# Shaping a nanobody against an SRPBCC family protein

A tyrosine on a helix near the C-terminus marks this site, with leucines, lysines, glutamates and proline-bearing loops around it. The target is an SRPBCC family protein from Bacteroidota, possibly a single domain of it, and the binder is a nanobody. Every structure and outcome here comes from a prediction model, and nothing has been measured in a lab.

Target sequence: MKMIYKVSQKFTFKCSTEKLWNLITSPECLELFHPFCKENKVLLWDSAENKKDYIIYLNGLKYYREFFRWEEKKYFELFIGKLNGKKSKVKWKIMHSTKKDHTILEIEVFPYRTSKIPKFIIYSLVFAIYIKPMLKKYLKSVLRGINWYLNNKSPVPKSHFGNHSWFE

Starting nanobody: QVQLVESGGGLVQPGGRLRLSCAASGFVWRIRMVQWYRQSPGTERELVAAIDLPIDDTDYGDSVKGRFTISRDNAKTTVYLEMNSLKPEDTATYYCSAQYGRLKYWGRGTQVTVSS

Predicted starting complex, target first:
Amino acid sequence: MKMIYKVSQKFTFKCSTEKLWNLITSPECLELFHPFCKENKVLLWDSAENKKDYIIYLNGLKYYREFFRWEEKKYFELFIGKLNGKKSKVKWKIMHSTKKDHTILEIEVFPYRTSKIPKFIIYSLVFAIYIKPMLKKYLKSVLRGINWYLNNKSPVPKSHFGNHSWFE
Amino acid sequence: QVQLVESGGGLVQPGGRLRLSCAASGFVWRIRMVQWYRQSPGTERELVAAIDLPIDDTDYGDSVKGRFTISRDNAKTTVYLEMNSLKPEDTATYYCSAQYGRLKYWGRGTQVTVSS
């Protein structure tokens, strides 16, 4: 049986598509708007399909991002995870809003399945009750951090929208 | 580290215009906020204009709003201050500053003198 485990969150920003895209594609931008980011460092930033960086979360957890699809001013896709570890797929997608001068960003995460949960039925329950809510909380905080930067033109304070046990 | 070099200052008549440049070198990827300040002898340094490079958002001091324009090149390595309708009270040393992470870097300044 093949189930696709996905978590998504979206947010409507009062800004142009160009402004939002420029922010979320700026090198090392996670230090600006990601409330759980301690450090964001570029490893490779050559072309649309040759981009890699890493993030160090507040608790020291280090994840590598490998961008594999990029459509200018529309979306990008990446794999994220520990070096030589299991990877989650992430998509950041810009959508036009029906409201004038507004832009929608949706972040979708397809998390890897931990091997520590042996039964499919038990995993589906753990996903629905624990994993999905935790990821939604995380994604909401990141999106609110983007809104913070757009409004304040300063890096978001650490854990500004609440703590997250996975990343602090 | 980041180095900033201002240029384009000089002597101009009232009503004239000048364009200042602030060229950045070094690890320019992390430059976030670039600001122009000015200072006349015996006064405090005054914020003139600012640009937030990640979002291309601009802001201006009240005394120059409508007369000055801050902009940047496509590579985001040079920031400009277009100064129009210059007045004698705009006479000052103009400084460029750049925010890089939590650090703030300053240029050496360029003199603008508005006099008949």

Residues are numbered sequentially along each chain, not by an antibody scheme. A script chooses the replacements, all in the binder. Each variant is built on and compared with the baseline, the best design so far, which changes only when a variant beats it.

1. Asp56Ser/Asp57Thr removes two acids from CDR2. Asp56 grazes the target's Asn22, while Asp57 forms salt bridges with its Lys19 and Lys153. With the pair in place, the binder is predicted to underperform the baseline. The model cannot place it reliably. Losing the charge that complements those lysines is a plausible cause, though the replacements are not separated.

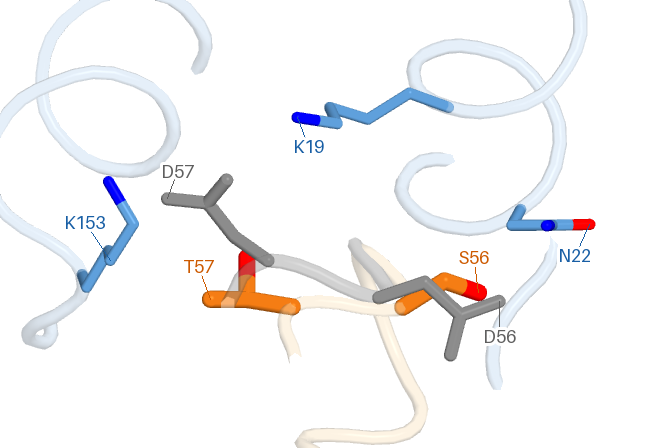
Asp56Ser/Asp57Thr near the target's Lys19, Asn22 and Lys153, with old side chains in gray, new ones in orange and target residues in blue. These views use one predicted model apiece and draw its polar contacts as dashes; some don't hold up in repeat predictions, and the text doesn't count them.

2. Trp29Leu shrinks a CDR1 residue that rests against the target's Val42. Versus the baseline, it is predicted to bind about equally well. Leucine meets the target's Pro27 instead, apparently trading one nonpolar contact for another.

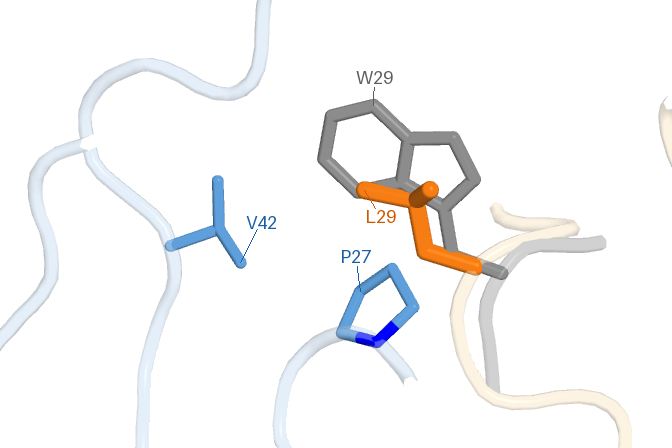
Trp29Leu with the target's Pro27 and Val42.

3. Arg32Tyr/Leu53Tyr changes CDR1 and CDR2. Arg32 lies against the target's Tyr149 and hydrogen-bonds to its Lys153 backbone, while Leu53's backbone bonds to the target's Asn22. As long as these tyrosines are included, the binder is expected to trail the baseline. No dependable binding mode emerges, so contacts cannot show which is responsible.

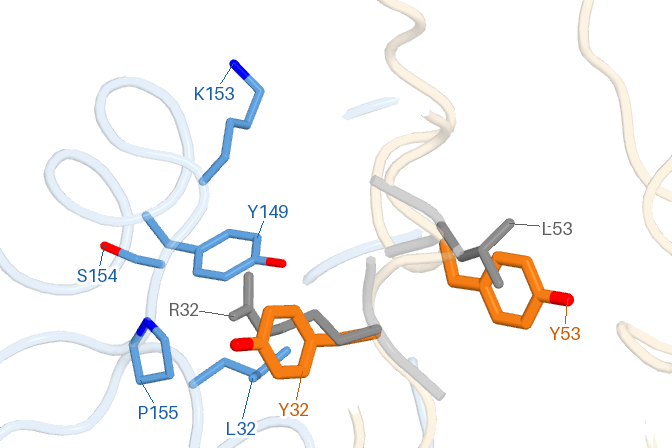
Arg32Tyr/Leu53Tyr with the target's Leu32, Tyr149 and Lys153.

4. Arg32Asn/Asp52Tyr replaces the same arginine and a CDR2 aspartate that hydrogen-bonds to the target's Tyr149. With both in place, the modelled binder underperforms the baseline. Its placement is again uncertain. Changing two partners of Tyr149 at once may leave too little holding that residue.

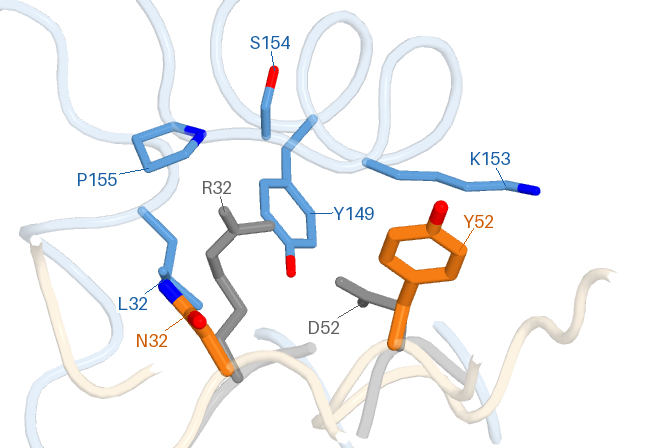
Arg32Asn/Asp52Tyr with the target's Leu32, Tyr149 and Lys153.

5. Leu53Ile/Ile55Leu swaps isomers in CDR2. Leu53 binds through its backbone, while Ile55 nestles among the target's Lys19, Leu23, Tyr149 and Lys153. Versus the baseline, predicted binding is about the same. Ile53 keeps the backbone bond, and Leu55 adds the target's Leu150, while Trp29 loses its Val42 contact. Either branched shape seems to fit.

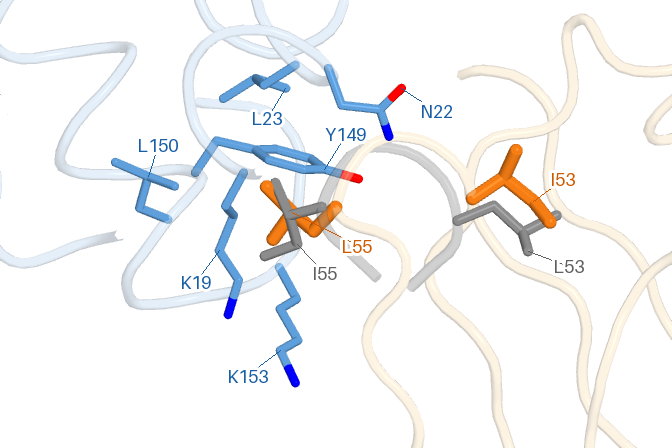
Leu53Ile/Ile55Leu with the target's Lys19, Asn22, Leu23, Tyr149, Leu150 and Lys153.

6. Arg32His/Pro54Ile replaces the arginine beside the target's Tyr149 and a CDR2 proline. Pro54 touches the target's Leu32 and Tyr149, and its backbone bonds to Asn22 and Leu23. With these included, the binder is expected to outbind the baseline by a wide margin, and it becomes the new baseline. His32 contacts the target's Leu32 and Tyr149, hydrogen-bonding to the latter, while Ile54 settles against Leu23 and Ser26. The binder's Met33 gains the target's Lys153, and its Arg102 bonds to the Val156 backbone, though Leu53 and Ile55 lose contacts. The interface seems to reseat around a compact polar ring and a nonpolar side chain, but neither can take sole credit.

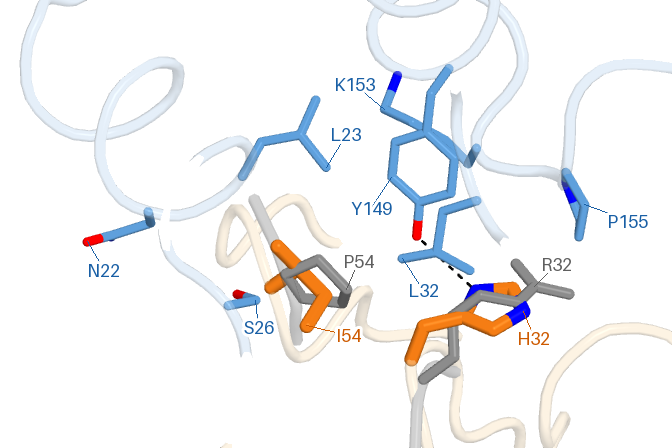
Arg32His/Pro54Ile with the target's Leu23, Ser26, Leu32 and Tyr149.

7. Trp29Leu/Arg102Ser shortens two side chains. Trp29 now lies against the target's Pro27 and Glu28. In CDR3, Arg102 touches the target's Pro155 and bonds to Val156, close to the like-charged Lys158. With both replacements in place, the binder is predicted to match the baseline. Leu29 skims Pro27 and Ser102 makes no lasting contact, so the arginine seems dispensable, perhaps because repulsion offsets its bond.

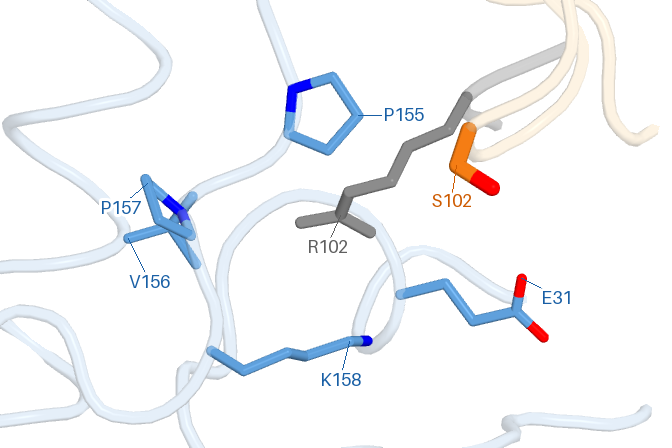
Arg102Ser with the target's Pro155, Val156 and Lys158.

8. Asp57Gln/Arg102Trp neutralizes the acid bridging the target's Lys19 and Lys153 and the arginine by its Pro155. Versus the baseline, the pair is predicted to bind worse. Gln57 hydrogen-bonds to Lys19 and still touches Lys153, while Trp102 spreads over the target's Pro155, Val156 and Pro157. The lost salt bridges are the likelier cause, although tryptophan cannot be cleared.

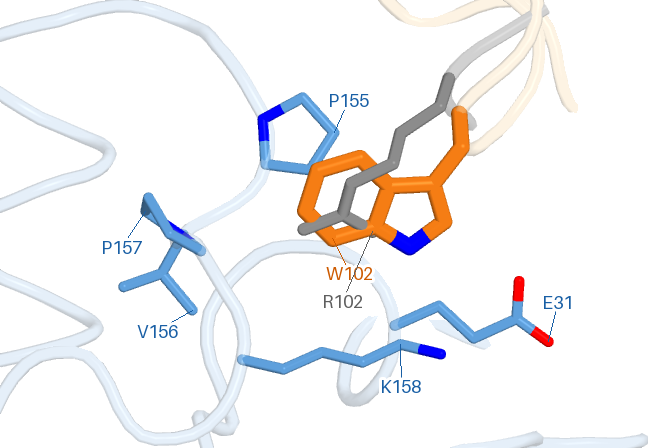
Arg102Trp with the target's Pro155, Val156 and Pro157.

9. Trp29His/Gly101Trp replaces the tryptophan by the target's Pro27 and Glu28 and a CDR3 glycine that brushes its Pro155. As long as both are included, the binder is expected to track the baseline closely. His29 hardly reaches Glu28, while Trp101 contacts the target's Glu31 and Leu32, hydrogen-bonding to the glutamate. There appears to be room at 101, though a gain there could mask a loss at 29.

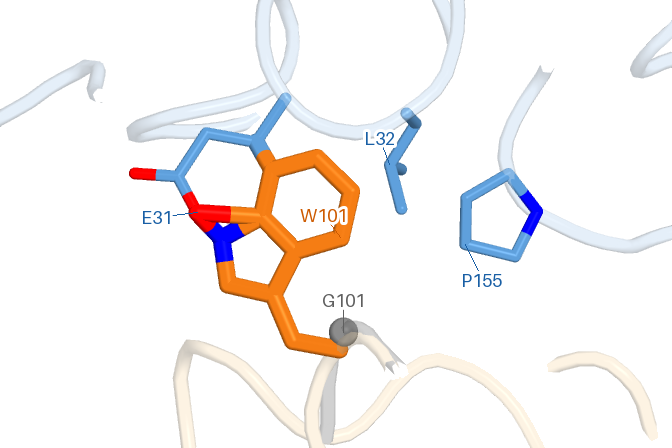
Gly101Trp with the target's Glu31, Leu32 and Pro155.

10. Trp29Leu/Arg30Gly trims CDR1. Trp29 touches the target's Pro27 and Glu28, and Arg30 forms salt bridges with Glu28 and Glu31 while sitting near the target's Lys41. With the pair in place, the binder is predicted to outperform the baseline and takes its place. Leu29 rests on Pro27, and Gly30 only grazes Glu28. Trp29Leu has looked neutral so far, which points to the glycine. It may let the loop settle in a way worth more than the salt bridges.

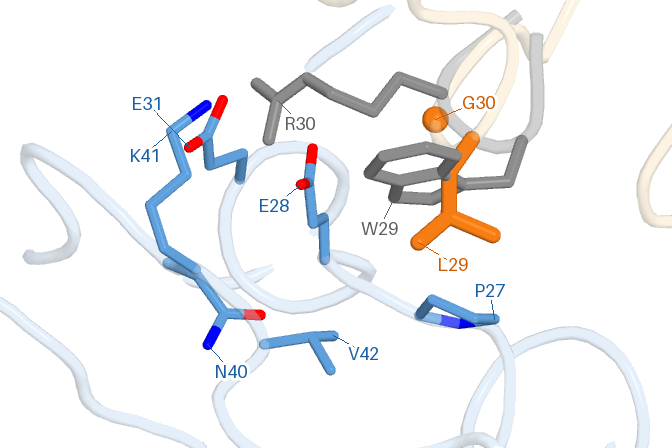
Trp29Leu/Arg30Gly with the target's Pro27, Glu28, Glu31 and Lys41.

11. Asp52His replaces the acid that bonds to the target's Tyr149 and leans on its Lys153. Versus the baseline, it binds worse in the prediction. Histidine keeps those contacts, but the binder's Met33 and Asp57 lose packing against Lys153, and Ile55 leaves the target's Leu150. Disturbed neighbors may explain the drop, despite new contacts from His32 and Arg102.

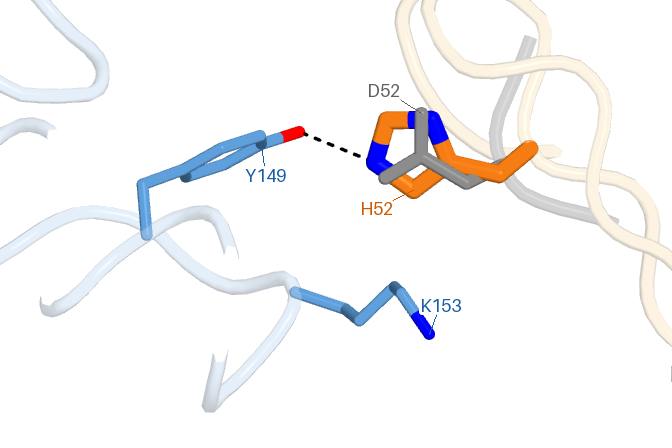
Asp52His with the target's Tyr149 and Lys153.

12. His32Glu/Asp52Tyr replaces both binder residues that hydrogen-bond to the target's Tyr149, one of which, His32, also touches the target's Leu32. With these included, the binder is expected to fall far below the baseline. The model finds no trustworthy arrangement. A carboxylate may be a poor substitute for a ring beside leucine, although this variant alone cannot assign blame.

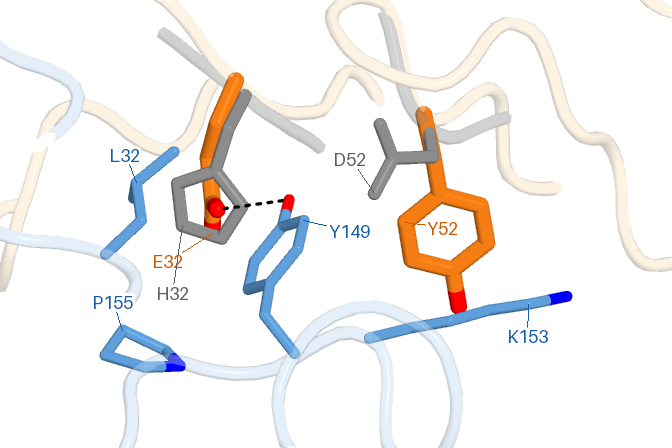
His32Glu/Asp52Tyr with the target's Leu32, Tyr149 and Lys153.

13. Gly101Ile/Arg102Pro changes the CDR3 residues by the target's Pro155, where Arg102 also bonds to Val156. With both in place, the modelled binder underperforms the baseline by a large margin. Ile101 touches the target's Glu31, Leu32 and Pro155, while Pro102 has no persistent contact. Earlier variants tolerate bulk at 101 and serine at 102, so the likelier problem is a loop stiffened by a β-branched residue and a proline.

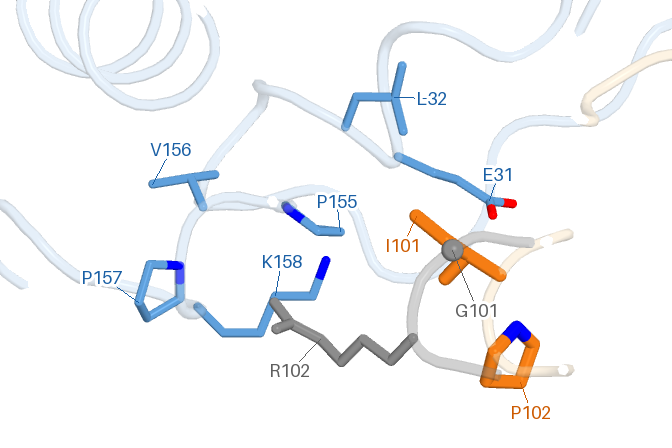
Gly101Ile/Arg102Pro with the target's Glu31, Leu32, Pro155 and Val156.

14. Asp52Tyr, on its own, replaces the acid that contacts the target's Tyr149 and Lys153. Versus the baseline, it is predicted to bind about equally well. Tyr52 keeps only Lys153. The binder's Met33 and Ile55 lose contacts and Asp57 loses its bridge to the target's Lys19, but His32 gains packing with Tyr149 and Pro155, and Asp59 bridges to Lys153. Such compensation may be why tyrosine fares better than histidine here. The result also implicates His32Glu in variant 12, alone or in combination.

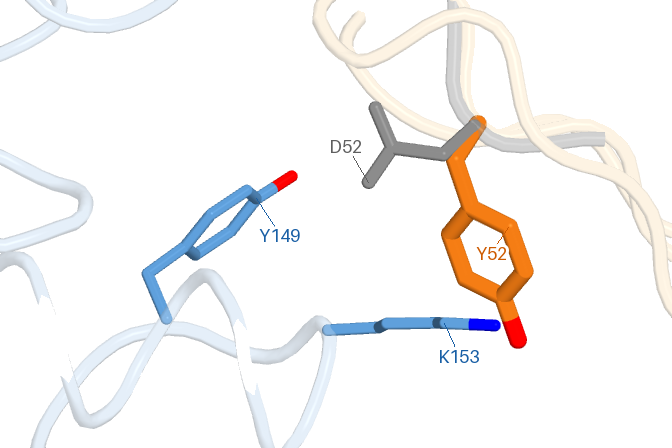
Asp52Tyr with the target's Tyr149 and Lys153.

15. Tyr100Arg replaces a CDR3 residue that hydrogen-bonds to the target's Glu28 and Lys41. As long as it is included, the binder is expected to outbind the baseline, so it is carried forward. Arg100 forms a salt bridge with Glu28, and the binder's Leu29 gains the target's Val42. The charge pairing probably outweighs repulsion from nearby Lys41.

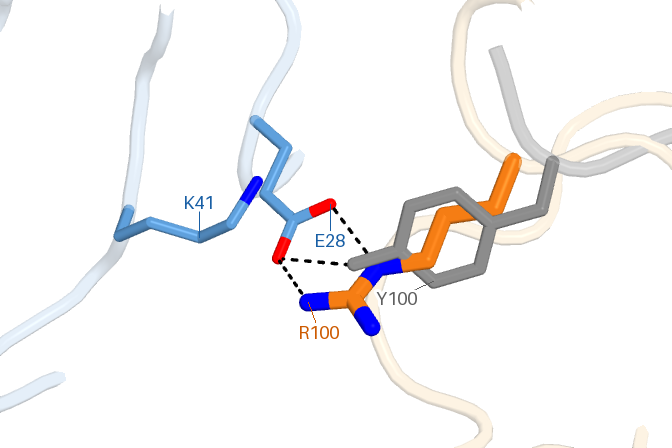
Tyr100Arg with the target's Glu28 and Lys41.

16. Gly30Arg restores the starting residue where glycine lightly touches the target's Pro27 and Glu28. With it in place, the binder is predicted to underperform the baseline. Arg30 bridges to Glu28, but Leu29 loses the target's Pro27 and Val42, and Asp52 loses its Lys153 contact. This supports the idea that glycine helps by letting its neighbor seat.

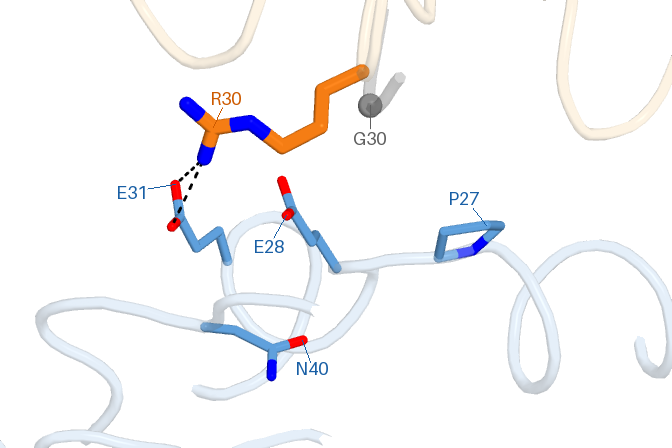
Gly30Arg with the target's Pro27, Glu28 and Glu31.

17. Met33Trp/Asp57Ile replaces two residues that lie against the target's Lys153, with Asp57 also forming salt bridges to it and Lys19. Versus the baseline, predicted binding is far worse. Trp33 only skims the target's Tyr149 and Lys153, and Ile57 touches Lys153 without a charge. His32 loses its hydrogen bond, and Leu29 and Asp52 each lose packing. Added bulk and lost charge could both contribute.

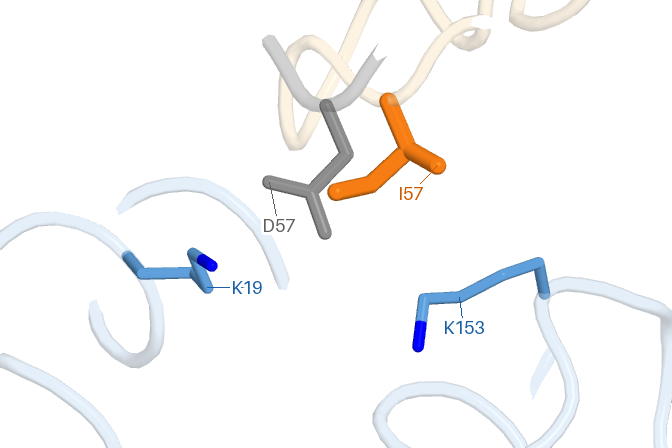
Asp57Ile with the target's Lys19 and Lys153.

18. Gly30Asp puts an acid where glycine brushes the target's Pro27 and Glu28. With it included, the binder is expected to trail the baseline badly. Asp30 sits near the like-charged Glu28, and Leu29 again loses the target's Pro27 and Val42. Side chains of either charge seem to unseat the leucine, and repulsion probably adds to the cost here.

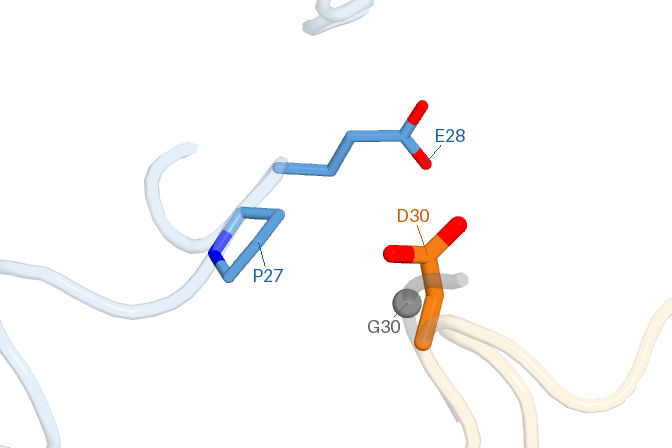
Gly30Asp with the target's Pro27 and Glu28.

The best design overall is variant 15, carrying Trp29Leu/Arg30Gly/Arg32His/Pro54Ile/Tyr100Arg. It is predicted to bind far better than the starting nanobody, with a confidently modelled interface.

Final nanobody: QVQLVESGGGLVQPGGRLRLSCAASGFVLGIHMVQWYRQSPGTERELVAAIDLIIDDTDYGDSVKGRFTISRDNAKTTVYLEMNSLKPEDTATYYCSAQRGRLKYWGRGTQVTVSS

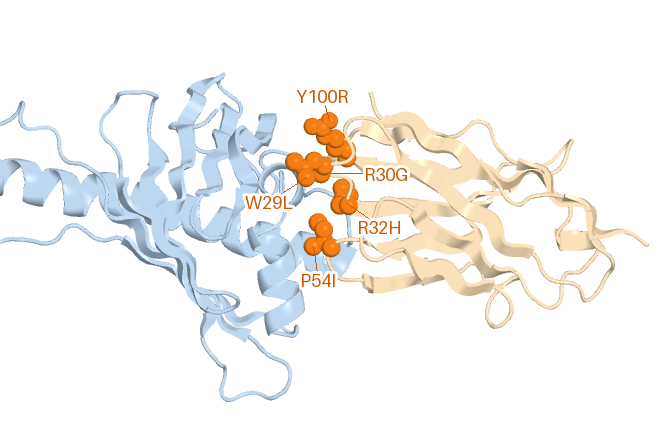
The final complex, with the target in pale blue, the binder in pale orange and side chains that differ from the start as orange spheres.

So what does this target want? Around its Tyr149, Leu32 and Leu23, the predictions favor a hydrogen-bonding histidine at binder position 32 together with a nonpolar isoleucine at 54. For its Lys19 and Lys153, they favor an acid at 57, flanked by methionine at 33 and a branched nonpolar residue at 55. Every variant replacing Asp57 fares worse, though always alongside another change. Position 52 takes aspartate or tyrosine.

The target's Glu28 is best met by arginine from position 100, with glycine at 30 apparently freeing Leu29 to reach Pro27 and Val42. The predictions disfavor arginine and especially aspartate at 30, histidine at 52, and the pairs Glu32/Tyr52, Trp33/Ile57 and Ile101/Pro102. They favor a salt bridge when its neighbors stay seated, and extra contacts alone are no promise of a better design.